# Fitting a helical minibinder to a bacterial glyoxalase family protein

The surface covered by the binder ran across several β-strands of a bacterial glyoxalase family protein and onto the loops beside them. It mixed polar and aromatic side chains, with an acidic loop on one flank and a basic stretch on the other. The binder was a helical protein of 90 residues.

Target sequence: MKRPNPTTGLRHVALNVQDLVAAEHFYVELMGMSVEWRPDEQNVYLTSGNDNLALHVVTGEEAGVPALDHIGFFLDREDDVDDWFEFLKHHGVKMKTQPRKHRDGAKSFYCYDPSGVTVQIICHPPLVGH

Starting binder sequence: NRPLTALTEEQLDLLMTLAGLMGMGEANLIQYAANRWQDGELSAKQRRAAAARMRRYAAILREENARDGDDPEVTRVIALLERLAEKILQ

Predicted structure:
Amino acid sequence: MKRPNPTTGLRHVALNVQDLVAAEHFYVELMGMSVEWRPDEQNVYLTSGNDNLALHVVTGEEAGVPALDHIGFFLDREDDVDDWFEFLKHHGVKMKTQPRKHRDGAKSFYCYDPSGVTVQIICHPPLVGH
Amino acid sequence: NRPLTALTEEQLDLLMTLAGLMGMGEANLIQYAANRWQDGELSAKQRRAAAARMRRYAAILREENARDGDDPEVTRVIALLERLAEKILQ
């Protein structure tokens, strides 16, 4: 089975943080990223223009939560999501989810790399279309 | 008889539905708490924090159901979250 159309890259990282103010200071003020979207008090999405860094708040009482939640590879076309799912499944990759259309219009699935890292393969229409 | 609850395959599928509704990060935090609770690794304070998160997510989803009309799958996710919150506090 041939590899599908290439991803456009590793452009998403999701982190669990205990101190959102300190994390935003680091990524926005020091690293120069911009706030792309703040859907609620628990989440902020940052960008440098062509990427997405998600920060998700965990409390100190939730200590022991891993800092890395998942990484994501972007695709240009929604149909490519299904092609990548079948390709990776054919090669014995452990799937975490089926492909799914999300409320924000994105389509994605999650799988595991050989070390157990959660990997998202995603087509995100707002990033592609607008 | 199991002293700690392992998530069933059905419950894991519902957590993946939660991932679609709210985000993978939200689903992973619930699963992580359940796994640590199963292993006996949570203090009472940590169990209360996990339950609070489960209940907060359930409340968000209840509000969506009330606004957008009841979706049976969303209702099942709400039930999972509330039941896990009850069990983890025991």

All structures and outcomes here were computed, and no affinity was measured. Each step was compared with the parent sequence, meaning the best design up to that point.

In the starting model, binder helix 1 lay along the basic stretch, from target Lys96 to Arg103. Helix 2 crossed the strands near target His56, Asp69 and His70, and helix 3 reached the acidic loop at target Glu61 and Glu62.

## Helices 1 and 2 across the strands

The first step, Gly20Thr/Met24Gln/Glu26Leu/Arg56Gln, scored below the starting sequence. Binder Met24 had rested against target His70, Lys96 and Tyr110, while Gly20, Glu26 and Arg56 made lighter contacts. The variant could not be placed reliably on the target. A polar amide may have suited that site less well than methionine's greasy side chain, but the swaps could not be separated.

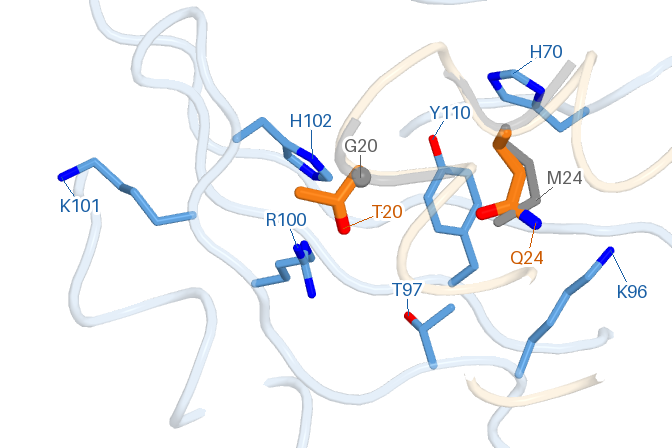
Met24Gln and Gly20Thr near target His70, Lys96, Arg100 and Tyr110, with the variant laid onto the earlier pose, old side chains in gray, new ones in orange and target residues in blue. In every panel, a dashed line is a polar contact in that particular model; the description keeps to bonds found in a majority of the models.

Predicted affinity fell with Gly20Ser/Tyr32Arg/Arg36Trp/Gln46Leu. The ring of binder Tyr32, on helix 2, had lain against target Val65 and Pro66, whereas the other positions only grazed the target. Putting a charge on that nonpolar patch may have hurt, although the model was too uncertain to show new contacts.

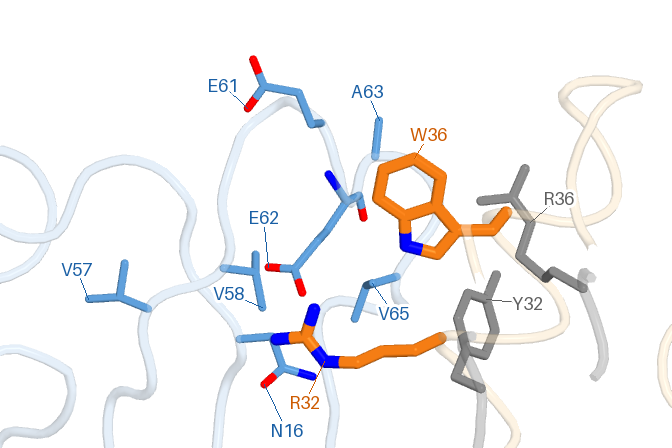
Tyr32Arg and Arg36Trp near target Val58, Glu62 and Val65, with the variant laid onto the earlier pose.

Met16Phe/Thr17Ile/Tyr32Gln/Arg36Trp was predicted to be deleterious. Binder Met16 had fitted against target Lys96 and Thr97, where a rigid ring might adapt less easily. The Tyr32 ring was also removed, and with no dependable pose the cause stayed open.

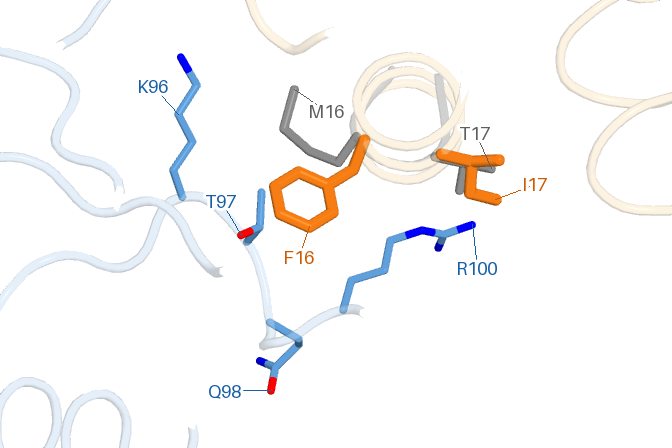
Met16Phe and Thr17Ile near target Lys96, Thr97 and Arg100, with the variant laid onto the earlier pose.

Gly25Ser had a positive predicted effect and gave a new parent sequence. The glycine, early in binder helix 2, had only brushed target His56 and Asp69. Serine sat against the histidine and hydrogen-bonded to the aspartate. A small hydroxyl side chain apparently filled the gap while giving the carboxylate a partner.

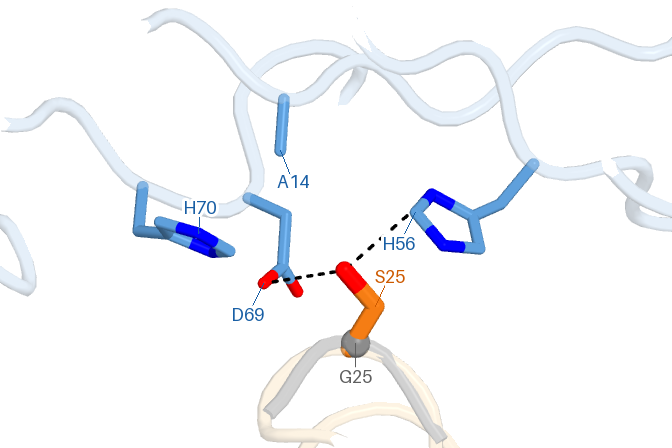
Gly25Ser beside target His56, Asp69 and His70.

With Met24Val/Ser25Gly/Tyr32Phe/Arg36His, predicted affinity fell sharply, and no reliable pose emerged. The swaps removed the hydroxyls of binder Ser25 and Tyr32, both hydrogen-bonded to target Asp69 in the parent sequence. Valine also had less reach than Met24 toward target Lys96 and Tyr110. These losses may have compounded.

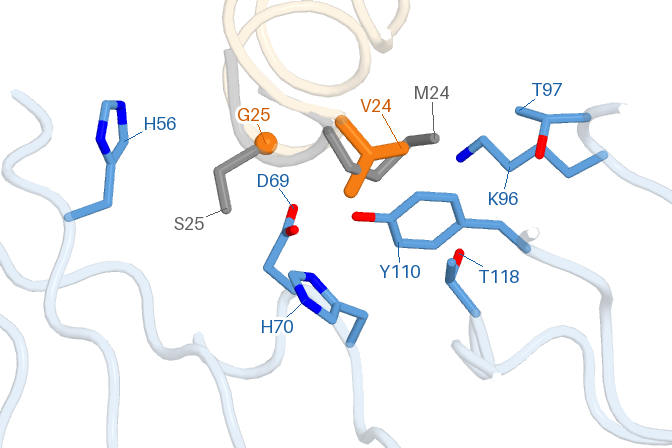
Met24Val and Ser25Gly near target His56, Asp69, Lys96 and Tyr110.

## Helices 2 and 3 at the acidic loop

Glu26Asp/Arg36Lys/Leu42Ile/Ala49Ser scored below the parent sequence. Binder Asp26 gained a hydrogen bond to target His56, and Ser49, on helix 3, gained one to target Thr59 while staying against Glu61. Binder Lys36 lost the arginine's contact with target Gly64, and Ile42 made no lasting contact. The contacts did not clearly explain the decline, but extra hydrogen bonds were evidently no guarantee of a gain.

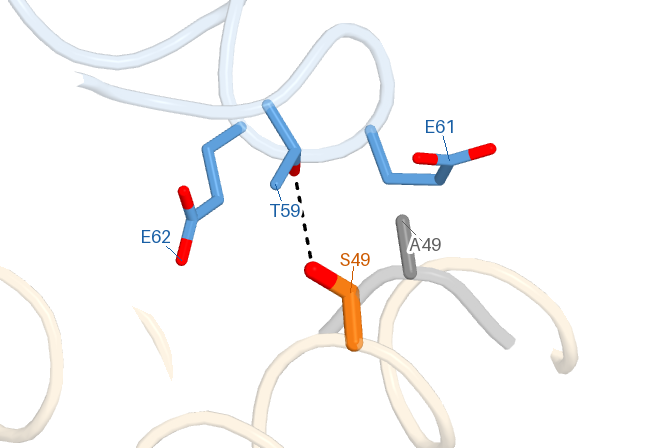
Ala49Ser beside target Thr59, Glu61 and Glu62.

The predicted effect of Tyr32Ala was negative. The binder's tyrosine had covered target Val65 and Pro66 and hydrogen-bonded to Asp69, and alanine reached none of them. The binder shifted, bringing its Arg36 to the backbone of target Ala63 and its Glu64 against target Arg103. In this sequence, those contacts seemingly could not make up for the ring.

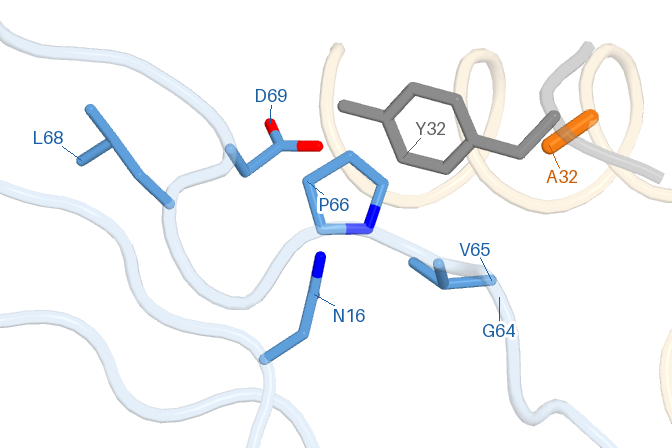
Tyr32Ala near target Val65, Pro66 and Asp69.

Ala49Lys scored far below the parent sequence. Binder Ala49 had sat against target Glu61, so a positive charge might have seemed a natural match, yet the complex no longer modelled convincingly. Since a pose had survived with serine here, the likeliest reading was that lysine was too long for the space.

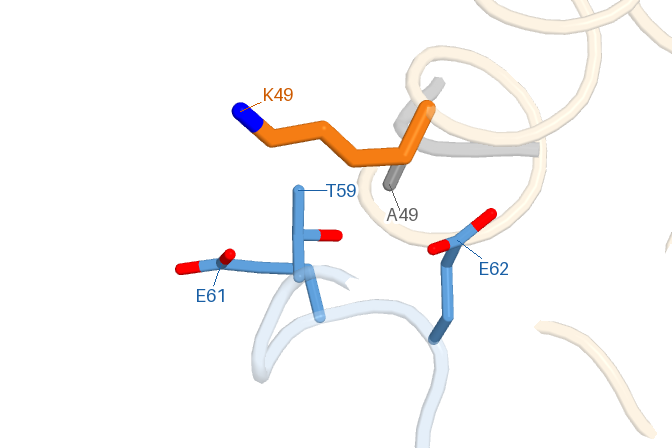
Ala49Lys near target Thr59, Glu61 and Glu62.

Glu26Pro/Leu29Ile/Gln31Asn/Tyr32Phe was predicted to be strongly deleterious. All these swaps fell in binder helix 2. Isoleucine reshaped the side chain lying on target Val58 and Val65, phenylalanine lacked the hydroxyl for target Asp69, and proline constrained the backbone. No trustworthy pose remained to show which mattered.

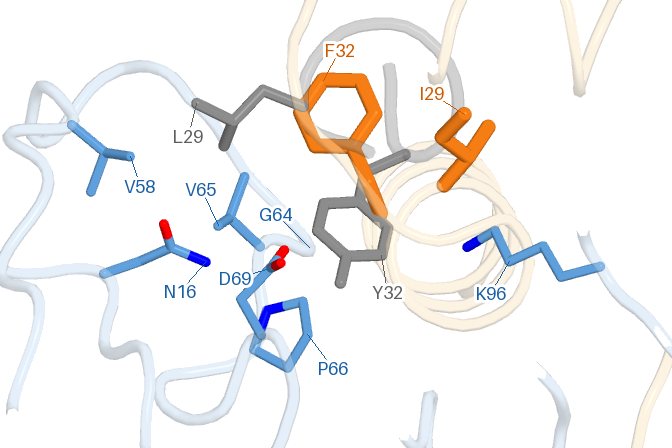
Tyr32Phe and Leu29Ile near target Val58, Val65 and Asp69, with the variant laid onto the earlier pose.

Predicted affinity rose with Pro3Arg/Leu21Val/Leu29Arg/Ala44Pro, and all four swaps were carried forward. Binder Arg29 kept leucine's contacts with target Val58 and Val65, and added a salt bridge to Glu62 and hydrogen bonds to Asn16 and the Val57 backbone. Arginine's hydrocarbon stem and charged tip suited a spot where valines bordered an acid. The other swapped residues had no persistent target contact, making Arg29 the probable, though unproven, source of the gain.

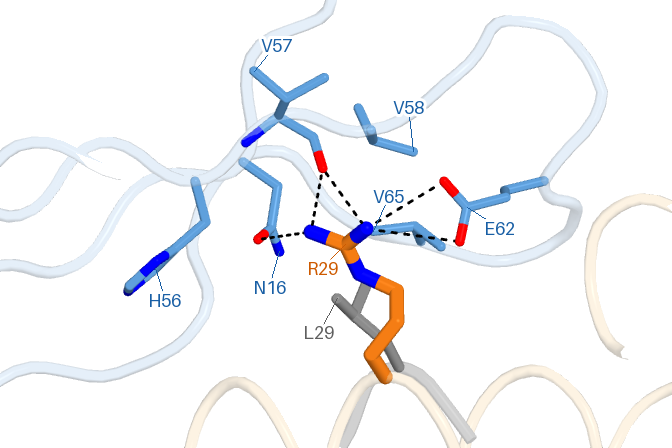
Leu29Arg among target Asn16, Val57, Val58, Glu62 and Val65.

## The central strands and their two flanks

Gly20Asp/Tyr32Met/Arg53Lys/Glu64Leu had a negative predicted effect. Binder Asp20 paired with target Arg100 and hydrogen-bonded to His102, but much was lost elsewhere. Binder Met32 retained only target Pro66 from the tyrosine's contacts. On helix 3, Lys53 kept the salt bridge to target Glu62 without arginine's hydrogen bonds to Gln42 and the Val57 backbone, and Leu64 gave up the salt bridge to target Arg103. Binder Ser25 also let go of target Asp69. Together, the losses probably outweighed the gain.

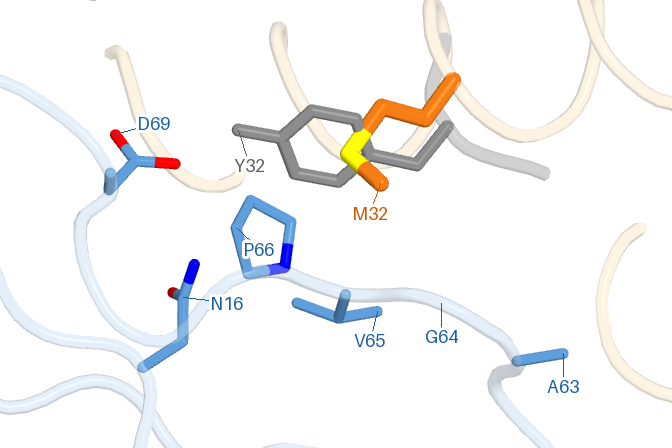
Tyr32Met near target Val65, Pro66 and Asp69.

Met24Gln/Tyr32Arg/Gln46Arg/Glu73Met scored far below the parent sequence and yielded no credible pose. Binder Met24 had nestled among target His70, Lys96, Tyr110 and Thr118, and Glu73, on helix 4, had formed a salt bridge with target Arg100. Losing both, along with the Tyr32 ring, may have weakened several parts of the interface at once.

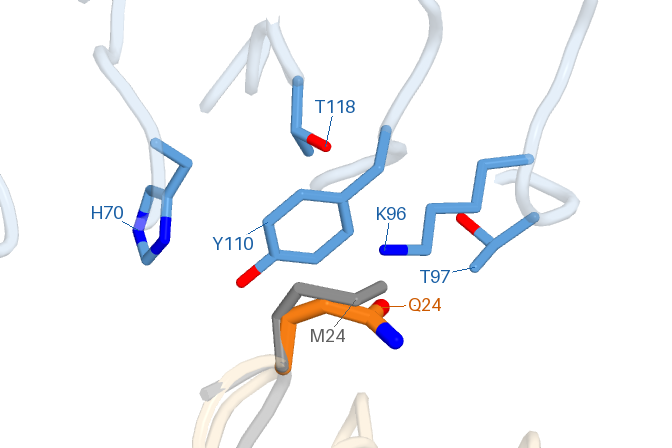
Met24Gln near target His70, Lys96, Tyr110 and Thr118.

Predicted affinity fell with Arg29Ser/Arg36Trp/Arg53Asn/Val74Leu. Binder Arg29 and Arg53 had both paired with target Glu62 and bonded to the Val57 backbone. Ser29 instead hydrogen-bonded to target His56, and Asn53 merely skimmed Gln42. The pose moved, and binder Trp36 settled onto target Val58, Thr59 and Val65. That packing apparently did not replace the arginines' polar network.

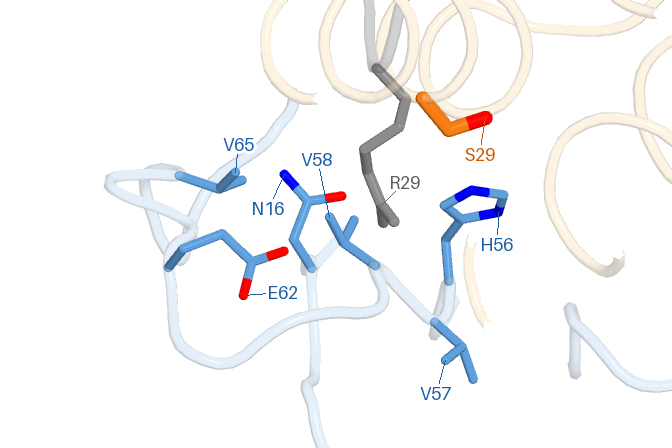
Arg29Ser near target His56, Val57 and Glu62.

The predicted effect of Met24Ala/Arg36His/Leu42Phe/Asp68Glu was strongly negative, with no pose firm enough to interpret. Alanine was presumably too short to fill the binder's Met24 site by target Tyr110. The step also altered binder Asp68, a salt-bridge partner of target Arg103, and Arg36 and Leu42 at the acidic loop, so the blame could have been shared.

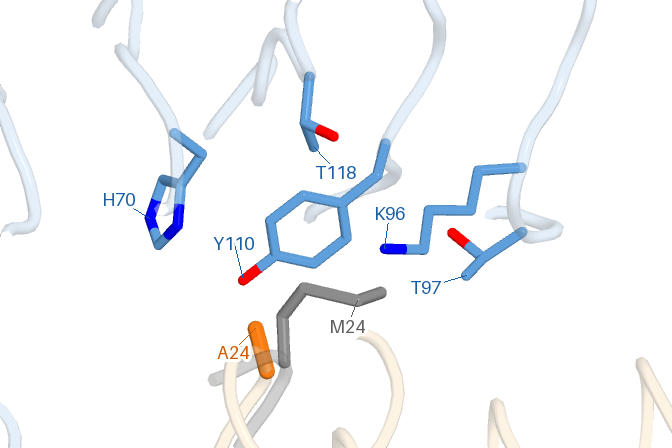
Met24Ala near target His70, Lys96, Tyr110 and Thr118.

Thr17Ile/Gln31Arg/Tyr32Ala/Glu64Asp scored above the parent sequence and replaced it. Binder Ala32 gave up the tyrosine's contacts and touched target Glu62 in a shifted pose. Helix 1 now engaged the basic stretch: binder Val21 lay on target Arg100 and made a backbone-to-backbone hydrogen bond with Arg103, which binder Met22 also touched. Binder Asp64 kept the salt bridge to target Arg103, Ile17 grazed Arg100, and Arg31 made no lasting contact. Some hydrogen bonds from helix 2 to target Asp69 and Lys96 were lost.

Tyr32Ala alone had been predicted to be deleterious in an earlier parent sequence. Its effect therefore seemed to depend on context, or its cost was outweighed here.

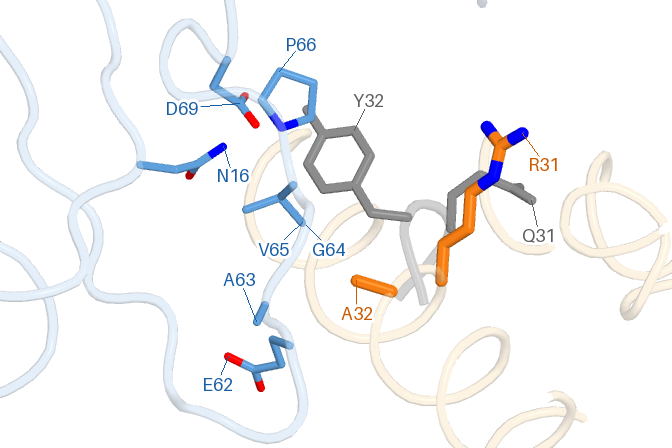
Tyr32Ala and Gln31Arg near target Glu62, Val65, Pro66 and Asp69.

Gly20Pro/Arg29Lys/Ala33Asp/Asp64His sent predicted affinity steeply down. Binder Arg29 had hydrogen-bonded to target Asn43 and the backbones of Gln42 and Val57, a spread that lysine's single amino group would struggle to match. Binder Asp33 put an acid where alanine had met target Glu61, His64 removed the acid facing target Arg103, and Pro20 may have distorted helix 1. Without a reliable pose, each remained only a suspect.

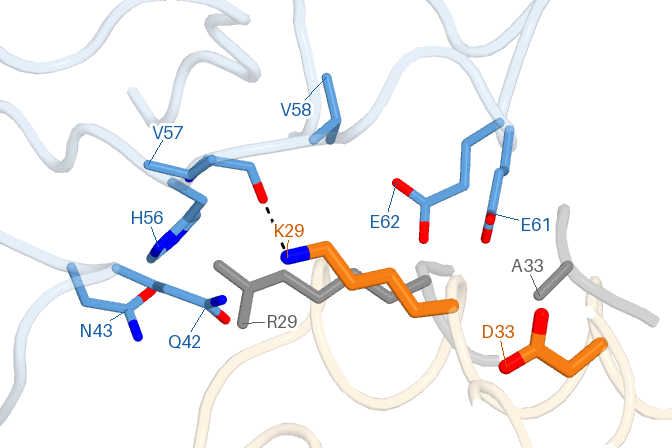
Arg29Lys and Ala33Asp near target Asn43, Val57, Glu61 and Glu62.

## The interface rim and the binder's outer surface

Gln11Glu was predicted to be neutral and was not kept. Neither side chain at this position on binder helix 1 held any contact with the target, which fitted the lack of change.

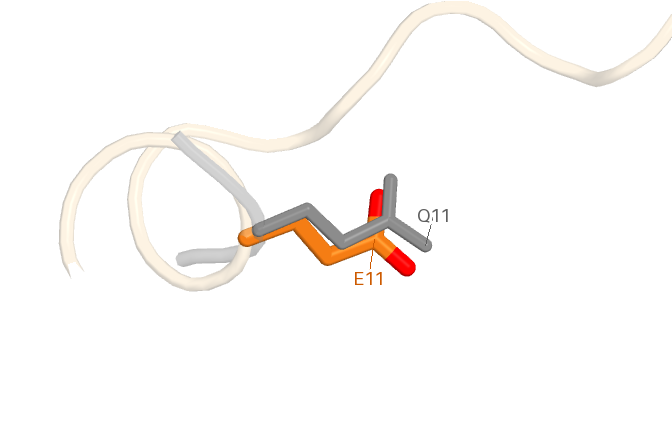
Gln11Glu, with no target residue close enough to be drawn.

Gln11Glu/Glu41Lys/Tyr57Asp/Asn65Gln was predicted to be beneficial and became the parent sequence. None of these binder positions, in helix 1, a loop and helix 3, had steady target contact before or after. Elsewhere, binder Ser25 gained a hydrogen bond to target Asn16 and Arg29 settled on Val58, while bonds to the backbones of target Gln42 and Gly60 disappeared. Any benefit was presumably indirect, and the contacts did not explain it.

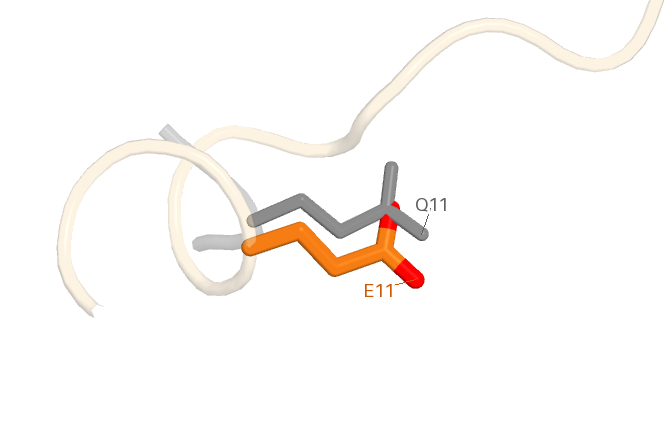
Gln11Glu, shown without target residues because none lay close enough.

Val21Met/Ala32Arg/Gln46Glu/Ile60Arg scored below the parent sequence. Binder Arg32 gained a salt bridge to target Glu62, but Glu46 now faced target Glu61 and Arg60 faced target Arg103, both like-charge pairs. Binder Met21 kept the backbone bond to target Arg103 while losing valine's packing against it, and Ser25 lost its bonds to target Asn16 and Asp69. Repulsion on both flanks plausibly contributed to the decline.

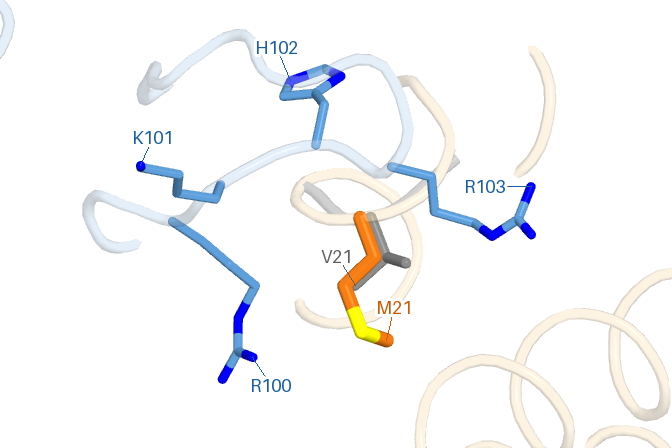
Val21Met beside target Arg100, His102 and Arg103.

## What this target wants from a binder

The best design came from the Gln11Glu/Glu41Lys/Tyr57Asp/Asn65Gln step and also carried Gly25Ser, Pro3Arg/Leu21Val/Leu29Arg/Ala44Pro and Thr17Ile/Gln31Arg/Tyr32Ala/Glu64Asp. It scored far above the start, with a confidently predicted interface.

Final binder sequence: NRRLTALTEEELDLLMILAGVMGMSEANRIRAAANRWQDGKLSPKQRRAAAARMRRDAAILREDQARDGDDPEVTRVIALLERLAEKILQ

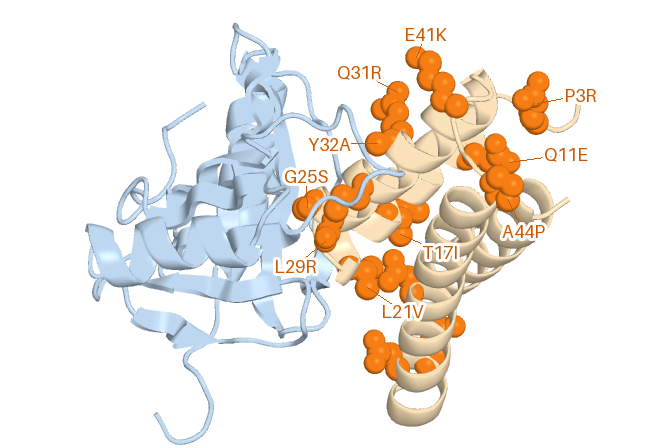
The whole final complex, with the target in pale blue, the binder in pale orange and side chains that differ from the start as orange spheres.

At the center, the predictions favored a small hydroxyl side chain at binder position 25, near target Asn16, His56 and Asp69, the only gain traced to a single swap. They also favored keeping Met24 against target Lys96, Tyr110 and Thr118. Every variant that replaced it lost its pose, though always alongside other swaps.

At the acidic loop, the favored designs had binder Arg29 and Arg53, which combined charge near target Glu62 with hydrogen bonding, and a small residue at 49. Position 32 depended on context, with tyrosine preferred early and alanine accepted in the shifted pose. Along the basic stretch, they laid nonpolar Met16, Ile17, Val21, Met22 and Ile60 against the target, while binder Asp64 paired with target Arg103, and Asp71 and Glu73 with Arg100.

The predictions argued against lysine at binder position 49 and, less directly, against shortening Met24, replacing Arg29 or Arg53, or adding like charges beside target Glu61 and Arg103.